Nanobody mutations at the interface with the YhfW Rieske domain

The target was the Rieske domain of YhfW, a putative Rieske 2Fe-2S iron-sulfur protein from Bacillus subtilis.

Target sequence: KPDVQFEDISPGEGKAVTINGRRAGAFRDETGCLHLVDTTCTHLGCEVEWNDSEHTWDCPCHGSRFKPSGEVVEGPAIKPLKQIDLD

Starting nanobody, numbered sequentially: QVQLVESGGGVVQPGRSLRLSCAASGSTSLIKYMGWYRQAPGKQRELVASIWVRRGVTNYADSVKGRFTISRDNSKNTMYLQMNSLKPEDTAVYYCYALAKQFLGGGSFKLRDYWGQGTQVTVSS

Backbone model:
């Protein structure tokens, strides 16, 4: 959606963004560091959505859930979300 | 572990030019994105221009497009902002920004941002 503005992401906040035309999720942790992931669910490719209550990326299609940095919390996905390296 | 030092600000008349520099030091090979932000009194800080280090892709705020040019000299680890045709509304403190990779071990990483201290640009008759 909107192009990323890294400054606008507060500690504890996750946000769906666009990085150079690529859909992405950004989360700023409590130490101030950013975690950038591709929001394509690794199960069947639905776009995951930020869950502010649980601090997870949730796939609306089949219920996969991922940590802010992309690790799987709950299947059916078995691979983590791809980290974005900004290359 | 990245330090950013801006220079080149000053007081100039409308229509004139300034060139800002941002020298980066420390773990500069891990910098992935750099940019210039500005903040005028009573306003929120806004992105002026950015550059993606590896691919060289640039982006500009609409208010400066065609007048400002961001560039980077990899050999000097220095980013520049050439500001032409300056207007009073360009008056602000200009900040250098960098986003650098931080490895966590085990092949994972996160990104940390760094800010310079700012340099004042004043465009006034």
């Amino acid at each position: 959606k909107p192009d990323v503005q890294f400054e606008d992401i507060s500690p504890g906040e996750g946000k769906a963004v666009t990085i150079n035309g690529r859909r992405a999720g950004a989360f700023r942790d409590e130490t101030g560091c950013l975690h950038l992931v591709d929001t394509t669910c690794t199960h069947l490719g639905c776009e995951v959505e930020w869950n502010d209550s649980e601090h997870t990326w949730d796939c609306p299609c089949h219920g996969s859930r991922f940590k802010p940095s992309g690790e799987v919390v709950e299947g059916p996905a078995i691979k983590p979300l791809k980290q974005i390296d900004l290359d | 572990q990245v330090q950013l030092v801006e220079s080149g600000g000053g007081v100039v008349q409308p229509g004139r030019s300034l060139r800002l520099s941002c020298a980066a030091s420390g773990s500069t090979s891990l910098i992935k994105y750099m940019g210039w932000y500005r903040q005028a009194p009573g306003k929120q800080r806004e992105l002026v221009a950015s550059i993606w280090v590896r691919r060289g892709v640039t982006n500009y705020a609409d208010s400066v497009k065609g007048r400002f040019t961001i560039s980077r000299d990899n050999s000097k680890n220095t980013m520049y902002l050439q500001m032409n045709s300056l207007k009073p509304e360009d008056t602000a403190v200009y900040y250098c920004y960098a986003l650098a990779k931080q490895f966590l071990g085990g092949g994972s990483f996160k990104l940390r941002d760094y800010w310079g201290q700012g340099t004042q640009v004043t465009v006034s008759s």

All structures and binding effects described here were computed, and none was measured.

1. The first variant carried F109I in CDR3, where the binder's Phe109 lay against the target's loop residues Gln83, Ile84 and Asp85. Computed binding went up, making this the reference. Ile109 kept Gln83 and Asp85 and gained a backbone hydrogen bond to Gln83, although the binder's Lys101 lost its salt bridge to Asp85. A smaller, branched side chain may have let the backbones approach.

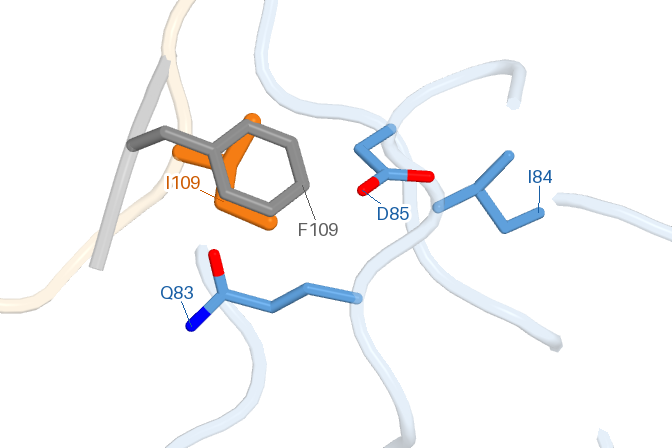
F109I beside target Gln83, Ile84 and Asp85, with the old side chain gray, the new one orange and target residues blue. Throughout, dashed lines are the polar contacts of just the one model drawn; only those that persist from model to model count as bonds in the text.

2. D113Q replaced a CDR3 aspartate that formed a salt bridge with Arg28 on a target strand. Predicted binding was much weaker. Gln113 still hydrogen-bonded to Arg28, but a neutral amide was evidently a poor substitute for a negative charge.

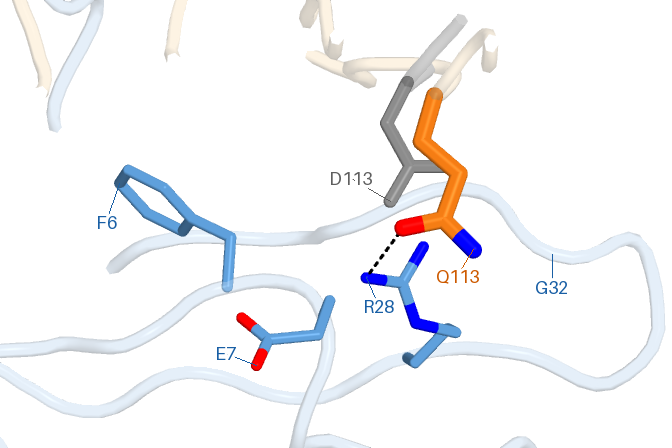
D113Q with target Phe6, Glu7, Arg28 and Gly32.

3. In CDR2, R54T replaced an arginine that touched the target's last residue, Asp87, and hydrogen-bonded to its backbone. Computed binding hardly moved, and the reference stood. Thr54 kept the contact without the hydrogen bond, suggesting that the bond contributed little.

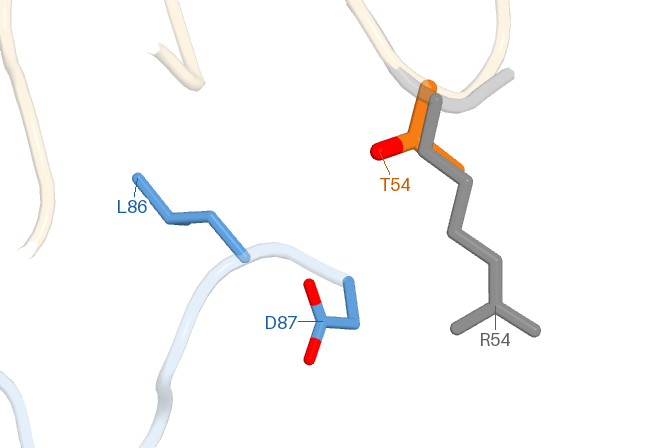
R54T near target Leu86 and Asp87.

4. L111F changed a CDR3 leucine that paired backbone to backbone with target Leu34 and rested against Leu36. The variant was predicted to bind more tightly and became the reference. Phe111 preserved both interactions and also reached Asp85 and Leu86, while the binder's Lys101 regained its salt bridge. The ring probably filled the space between the target's strand and terminal loop more fully.

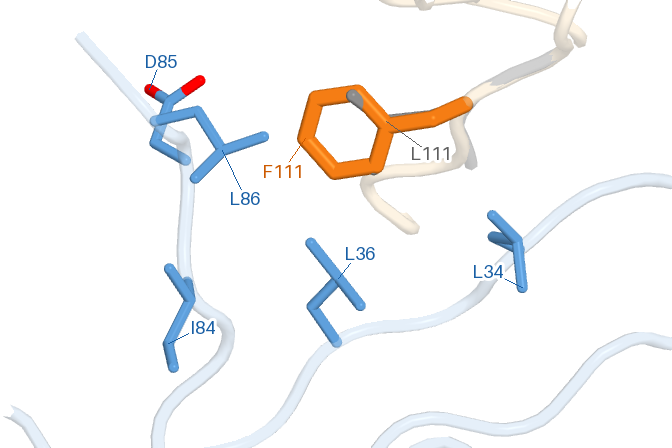
L111F among target Leu34, Leu36, Ile84, Asp85 and Leu86.

5. Y33F removed the hydroxyl from a CDR1 tyrosine that contacted Phe6 in a target helix. The modelled interface was essentially unchanged, so Tyr33 stayed. Phe33 met the same residue, implying that the hydroxyl was dispensable.

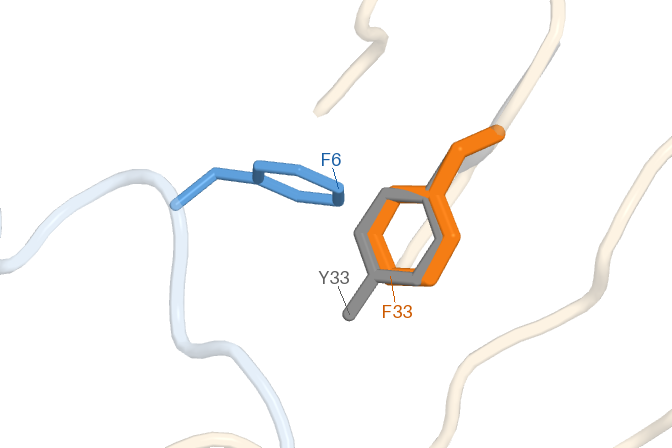
Y33F next to target Phe6.

6. F111H altered the phenylalanine that paired with the backbone of target Leu34 and touched Leu36, Asp85 and Leu86. Computed binding went down. His111 retained the pairing and Leu86 but lost Leu36 and Asp85. A smaller, more polar ring likely suited these leucine surroundings less well.

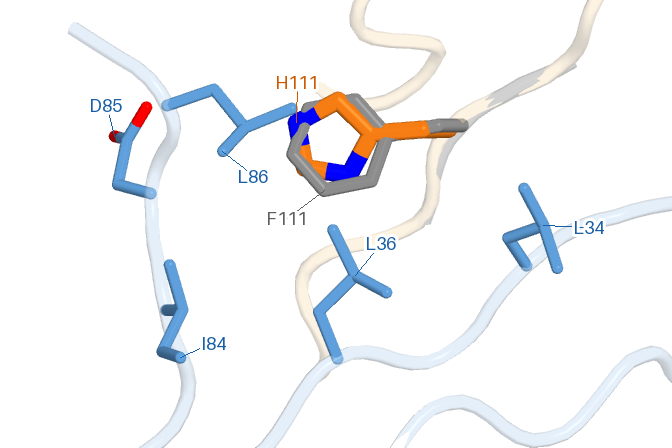
F111H with target Leu34, Leu36 and Ile84 to Leu86.

7. I109R and F111K came together, replacing the isoleucine along target Gln83 and Asp85 and the ring between Leu36 and Leu86. The pair was computed to be strongly unfavorable. Arg109 only grazed Leu34 and Gln83, losing the backbone bond to Gln83. Lys111 kept its Leu34 pairing and its contacts with Leu36 and Leu86, and hydrogen-bonded to the Ile84 backbone. Lost packing or charge in a greasy site could explain the drop, but neither mutation was tested alone.

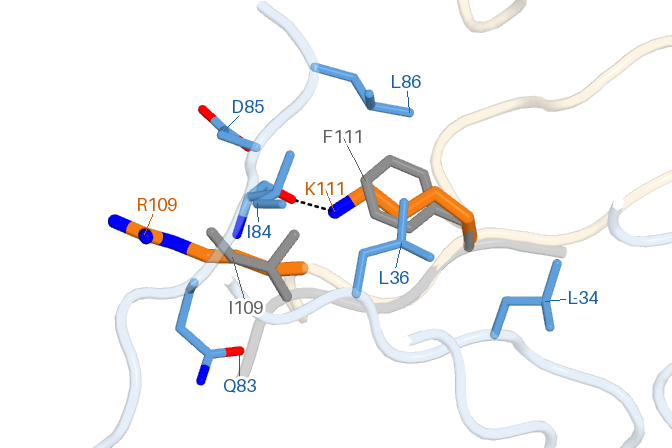
I109R and F111K with target Leu34, Leu36 and Gln83 to Leu86.

8. L99F enlarged a CDR3 leucine that sat against target Phe6. The modelled interface deteriorated, even though Phe99 touched Leu34 and Leu86 as well as Phe6. The contacts did not explain the loss, though crowding was one possibility.

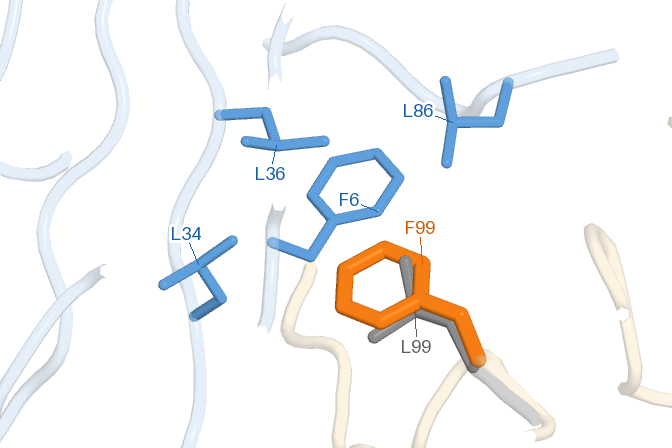
L99F amid target Phe6, Leu34, Leu36 and Leu86.

9. F111Y added a hydroxyl to the ring contacting target Leu36, Asp85 and Leu86. Predicted binding held steady, and Phe111 remained in the reference. Tyr111 kept the Leu34 pairing and the packing with Leu36 and Leu86, and traded the Asp85 contact for hydrogen bonds to the backbones of Ile84 and Leu86. These may only have repaid the cost of taking the hydroxyl out of water.

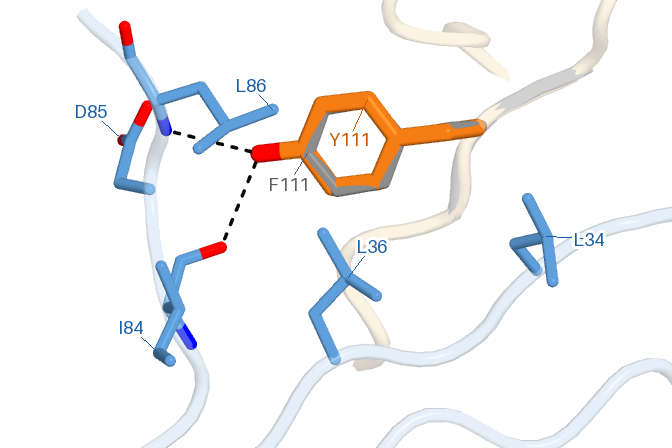
F111Y alongside target Leu34, Leu36 and Ile84 to Leu86.

10. K101Y replaced the CDR3 lysine that formed a salt bridge with target Asp85. Computed binding went down sharply. Tyr101 hydrogen-bonded to Asp85 and the Leu86 backbone, but the binder shifted, parting its Tyr33 from Phe6 and its Phe111 from Asp85. Since the first variant had tolerated losing this salt bridge, the ring's bulk may have mattered as much as the missing charge.

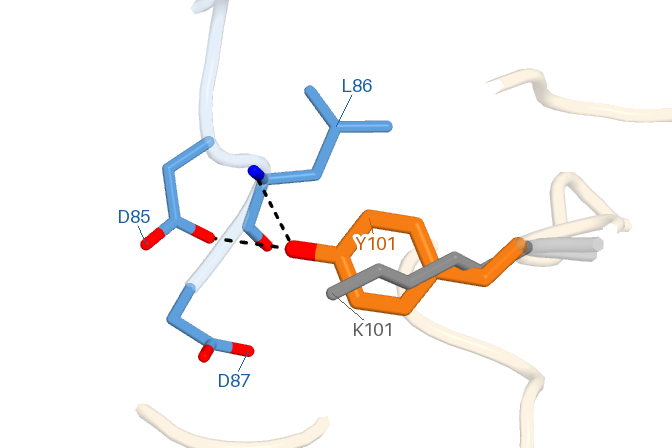
K101Y facing target Asp85, Leu86 and Asp87.

11. This variant combined W52Y in CDR2 with S108L in CDR3. Trp52 had contacted target Phe6, Ile19, Asn20 and Leu86 and hydrogen-bonded to Asn20, while Ser108 merely brushed Ser69 and Gln83. Predicted binding was stronger, and both mutations entered the reference. Tyr52 gave up Phe6 and the Asn20 hydrogen bond but touched and hydrogen-bonded to Asp3. Leu108 settled against Glu71, and the binder's Leu47 and Arg55 picked up Gln5 and Asp87, respectively. The wider footprint plausibly helped, but the credit could not be divided between the mutations.

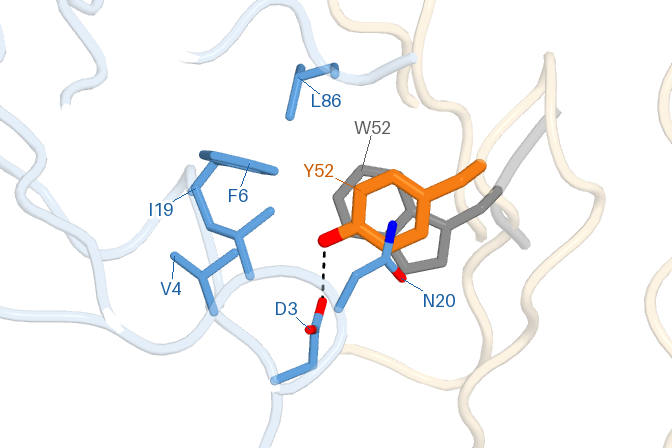
W52Y with target Asp3, Val4, Phe6, Ile19, Asn20 and Leu86.

12. R55K changed a CDR2 arginine that lay against target Asp87 and hydrogen-bonded to its backbone. The mutation was computed to be neutral and was not kept. Lys55 still touched Asp87, but the hydrogen bond disappeared, as did the neighboring Arg54's salt bridge. Contacts with a chain end, which is often mobile, may be worth little.

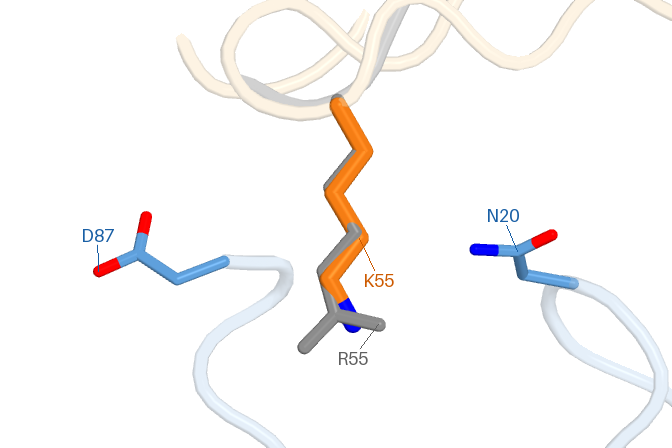
R55K near target Asn20 and Asp87.

13. R55E reversed the charge of that same arginine beside target Asp87. The variant was predicted to bind about as tightly as the reference, which stood. Glu55 hydrogen-bonded to Asn20 instead, and the binder's Lys101 took over the Asp87 salt bridge from Arg54. This edge of the interface seemed able to rearrange cheaply.

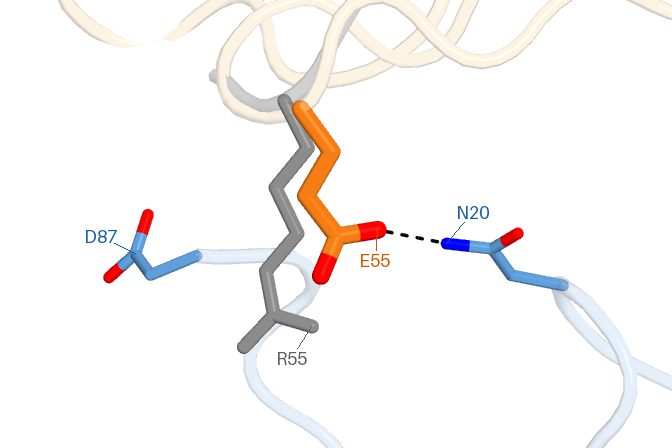
R55E with target Asn20 and Asp87.

14. Y33E put a carboxylate in place of the CDR1 ring that contacted target Phe6. The modelled interface deteriorated badly. Glu33 scarcely reached Phe6, and the binder's Tyr52 lost Asp3 and Ile19. Given that phenylalanine had been tolerated, the likely causes were the missing ring and a charge beside a hydrophobic surface.

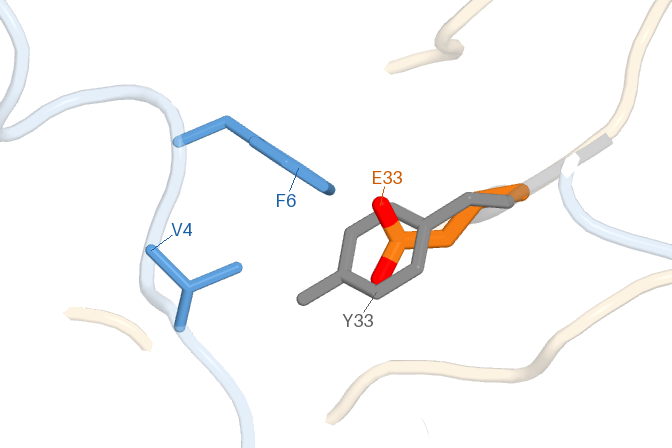
Y33E beside target Val4 and Phe6.

15. I109V was paired with F111P, changing the CDR3 residues whose backbones bonded to target Gln83 and Leu34, respectively. Predicted binding was far weaker, and the complex could not be modelled reliably enough to assign contacts. Proline lacks an amide hydrogen and restricts the backbone, so it may have disrupted the Leu34 pairing, though this variant alone could not separate the mutations.

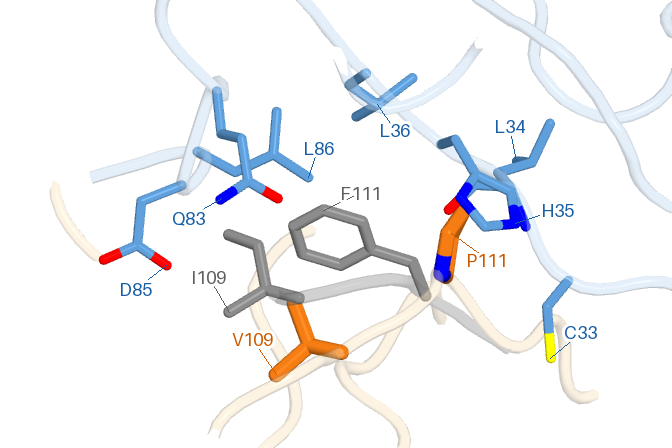
I109V and F111P laid onto the reference's pose, with target Cys33 to Leu36, Gln83, Asp85 and Leu86.

16. V57Q replaced a CDR2 valine touching target Asn20. Computed binding stayed level, and Val57 was retained. Gln57 kept the contact and added a hydrogen bond to Asn20, perhaps no better than those both amides could make with water.

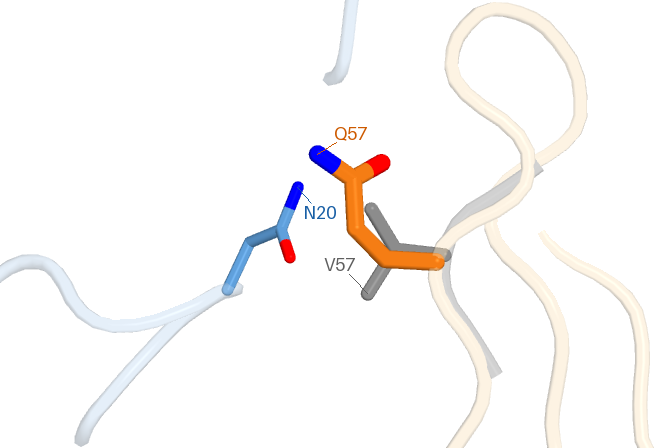
V57Q next to target Asn20.

17. I109V, now alone, shortened the isoleucine that touched target Gln83 and Asp85 and bonded to Gln83 through its backbone. Predicted binding was much the same, so Ile109 stayed. Val109 lost the packing but kept the hydrogen bond, suggesting that the bond mattered more. This also pointed to proline as the main problem in variant 15.

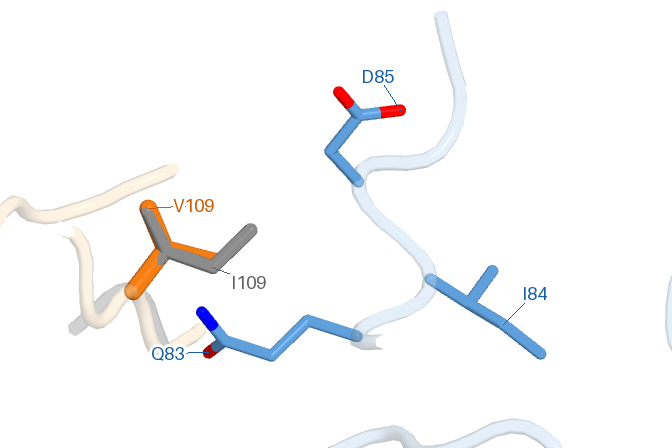
I109V along target Gln83, Ile84 and Asp85.

The best design was variant 11, which carried W52Y, S108L, F109I and L111F and had a confidently modelled interface. It was predicted to bind much more tightly than the starting nanobody.

Final sequence: QVQLVESGGGVVQPGRSLRLSCAASGSTSLIKYMGWYRQAPGKQRELVASIYVRRGVTNYADSVKGRFTISRDNSKNTMYLQMNSLKPEDTAVYYCYALAKQFLGGGLIKFRDYWGQGTQVTVSS

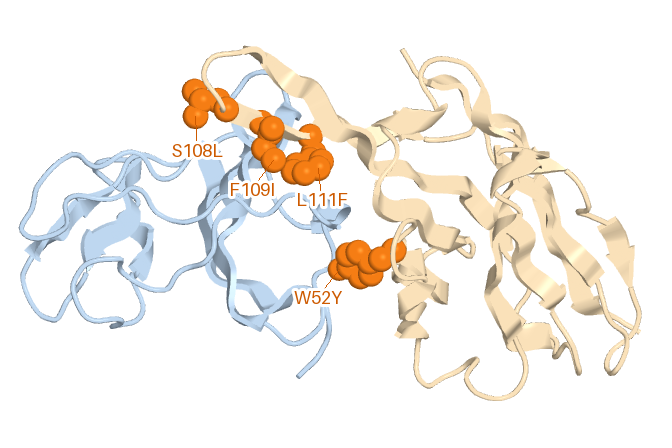
The final complex, with the target pale blue, the binder pale orange and the mutated side chains as orange spheres.

Against this target, the predictions favored a CDR3 held by backbone hydrogen bonds to Leu34 and Gln83. Binder position 111 did best with phenylalanine or tyrosine between the target's Leu36 and Leu86, and position 109 with a compact, branched isoleucine or valine. Target Arg28 called for a negative charge at binder position 113, and target Phe6 for an aromatic ring at 33 and leucine rather than phenylalanine at 99. The binder's Tyr52 and Leu108 were favored as a pair, and lysine was preferred at 101, near the target's acidic tail. Binder positions 54, 55 and 57 tolerated the mutations tried, without gain.

The predictions argued against a neutral amide at 113, an acid at 33, tyrosine at 101, histidine and probably proline at 111, and positive charges placed at 109 and 111 together.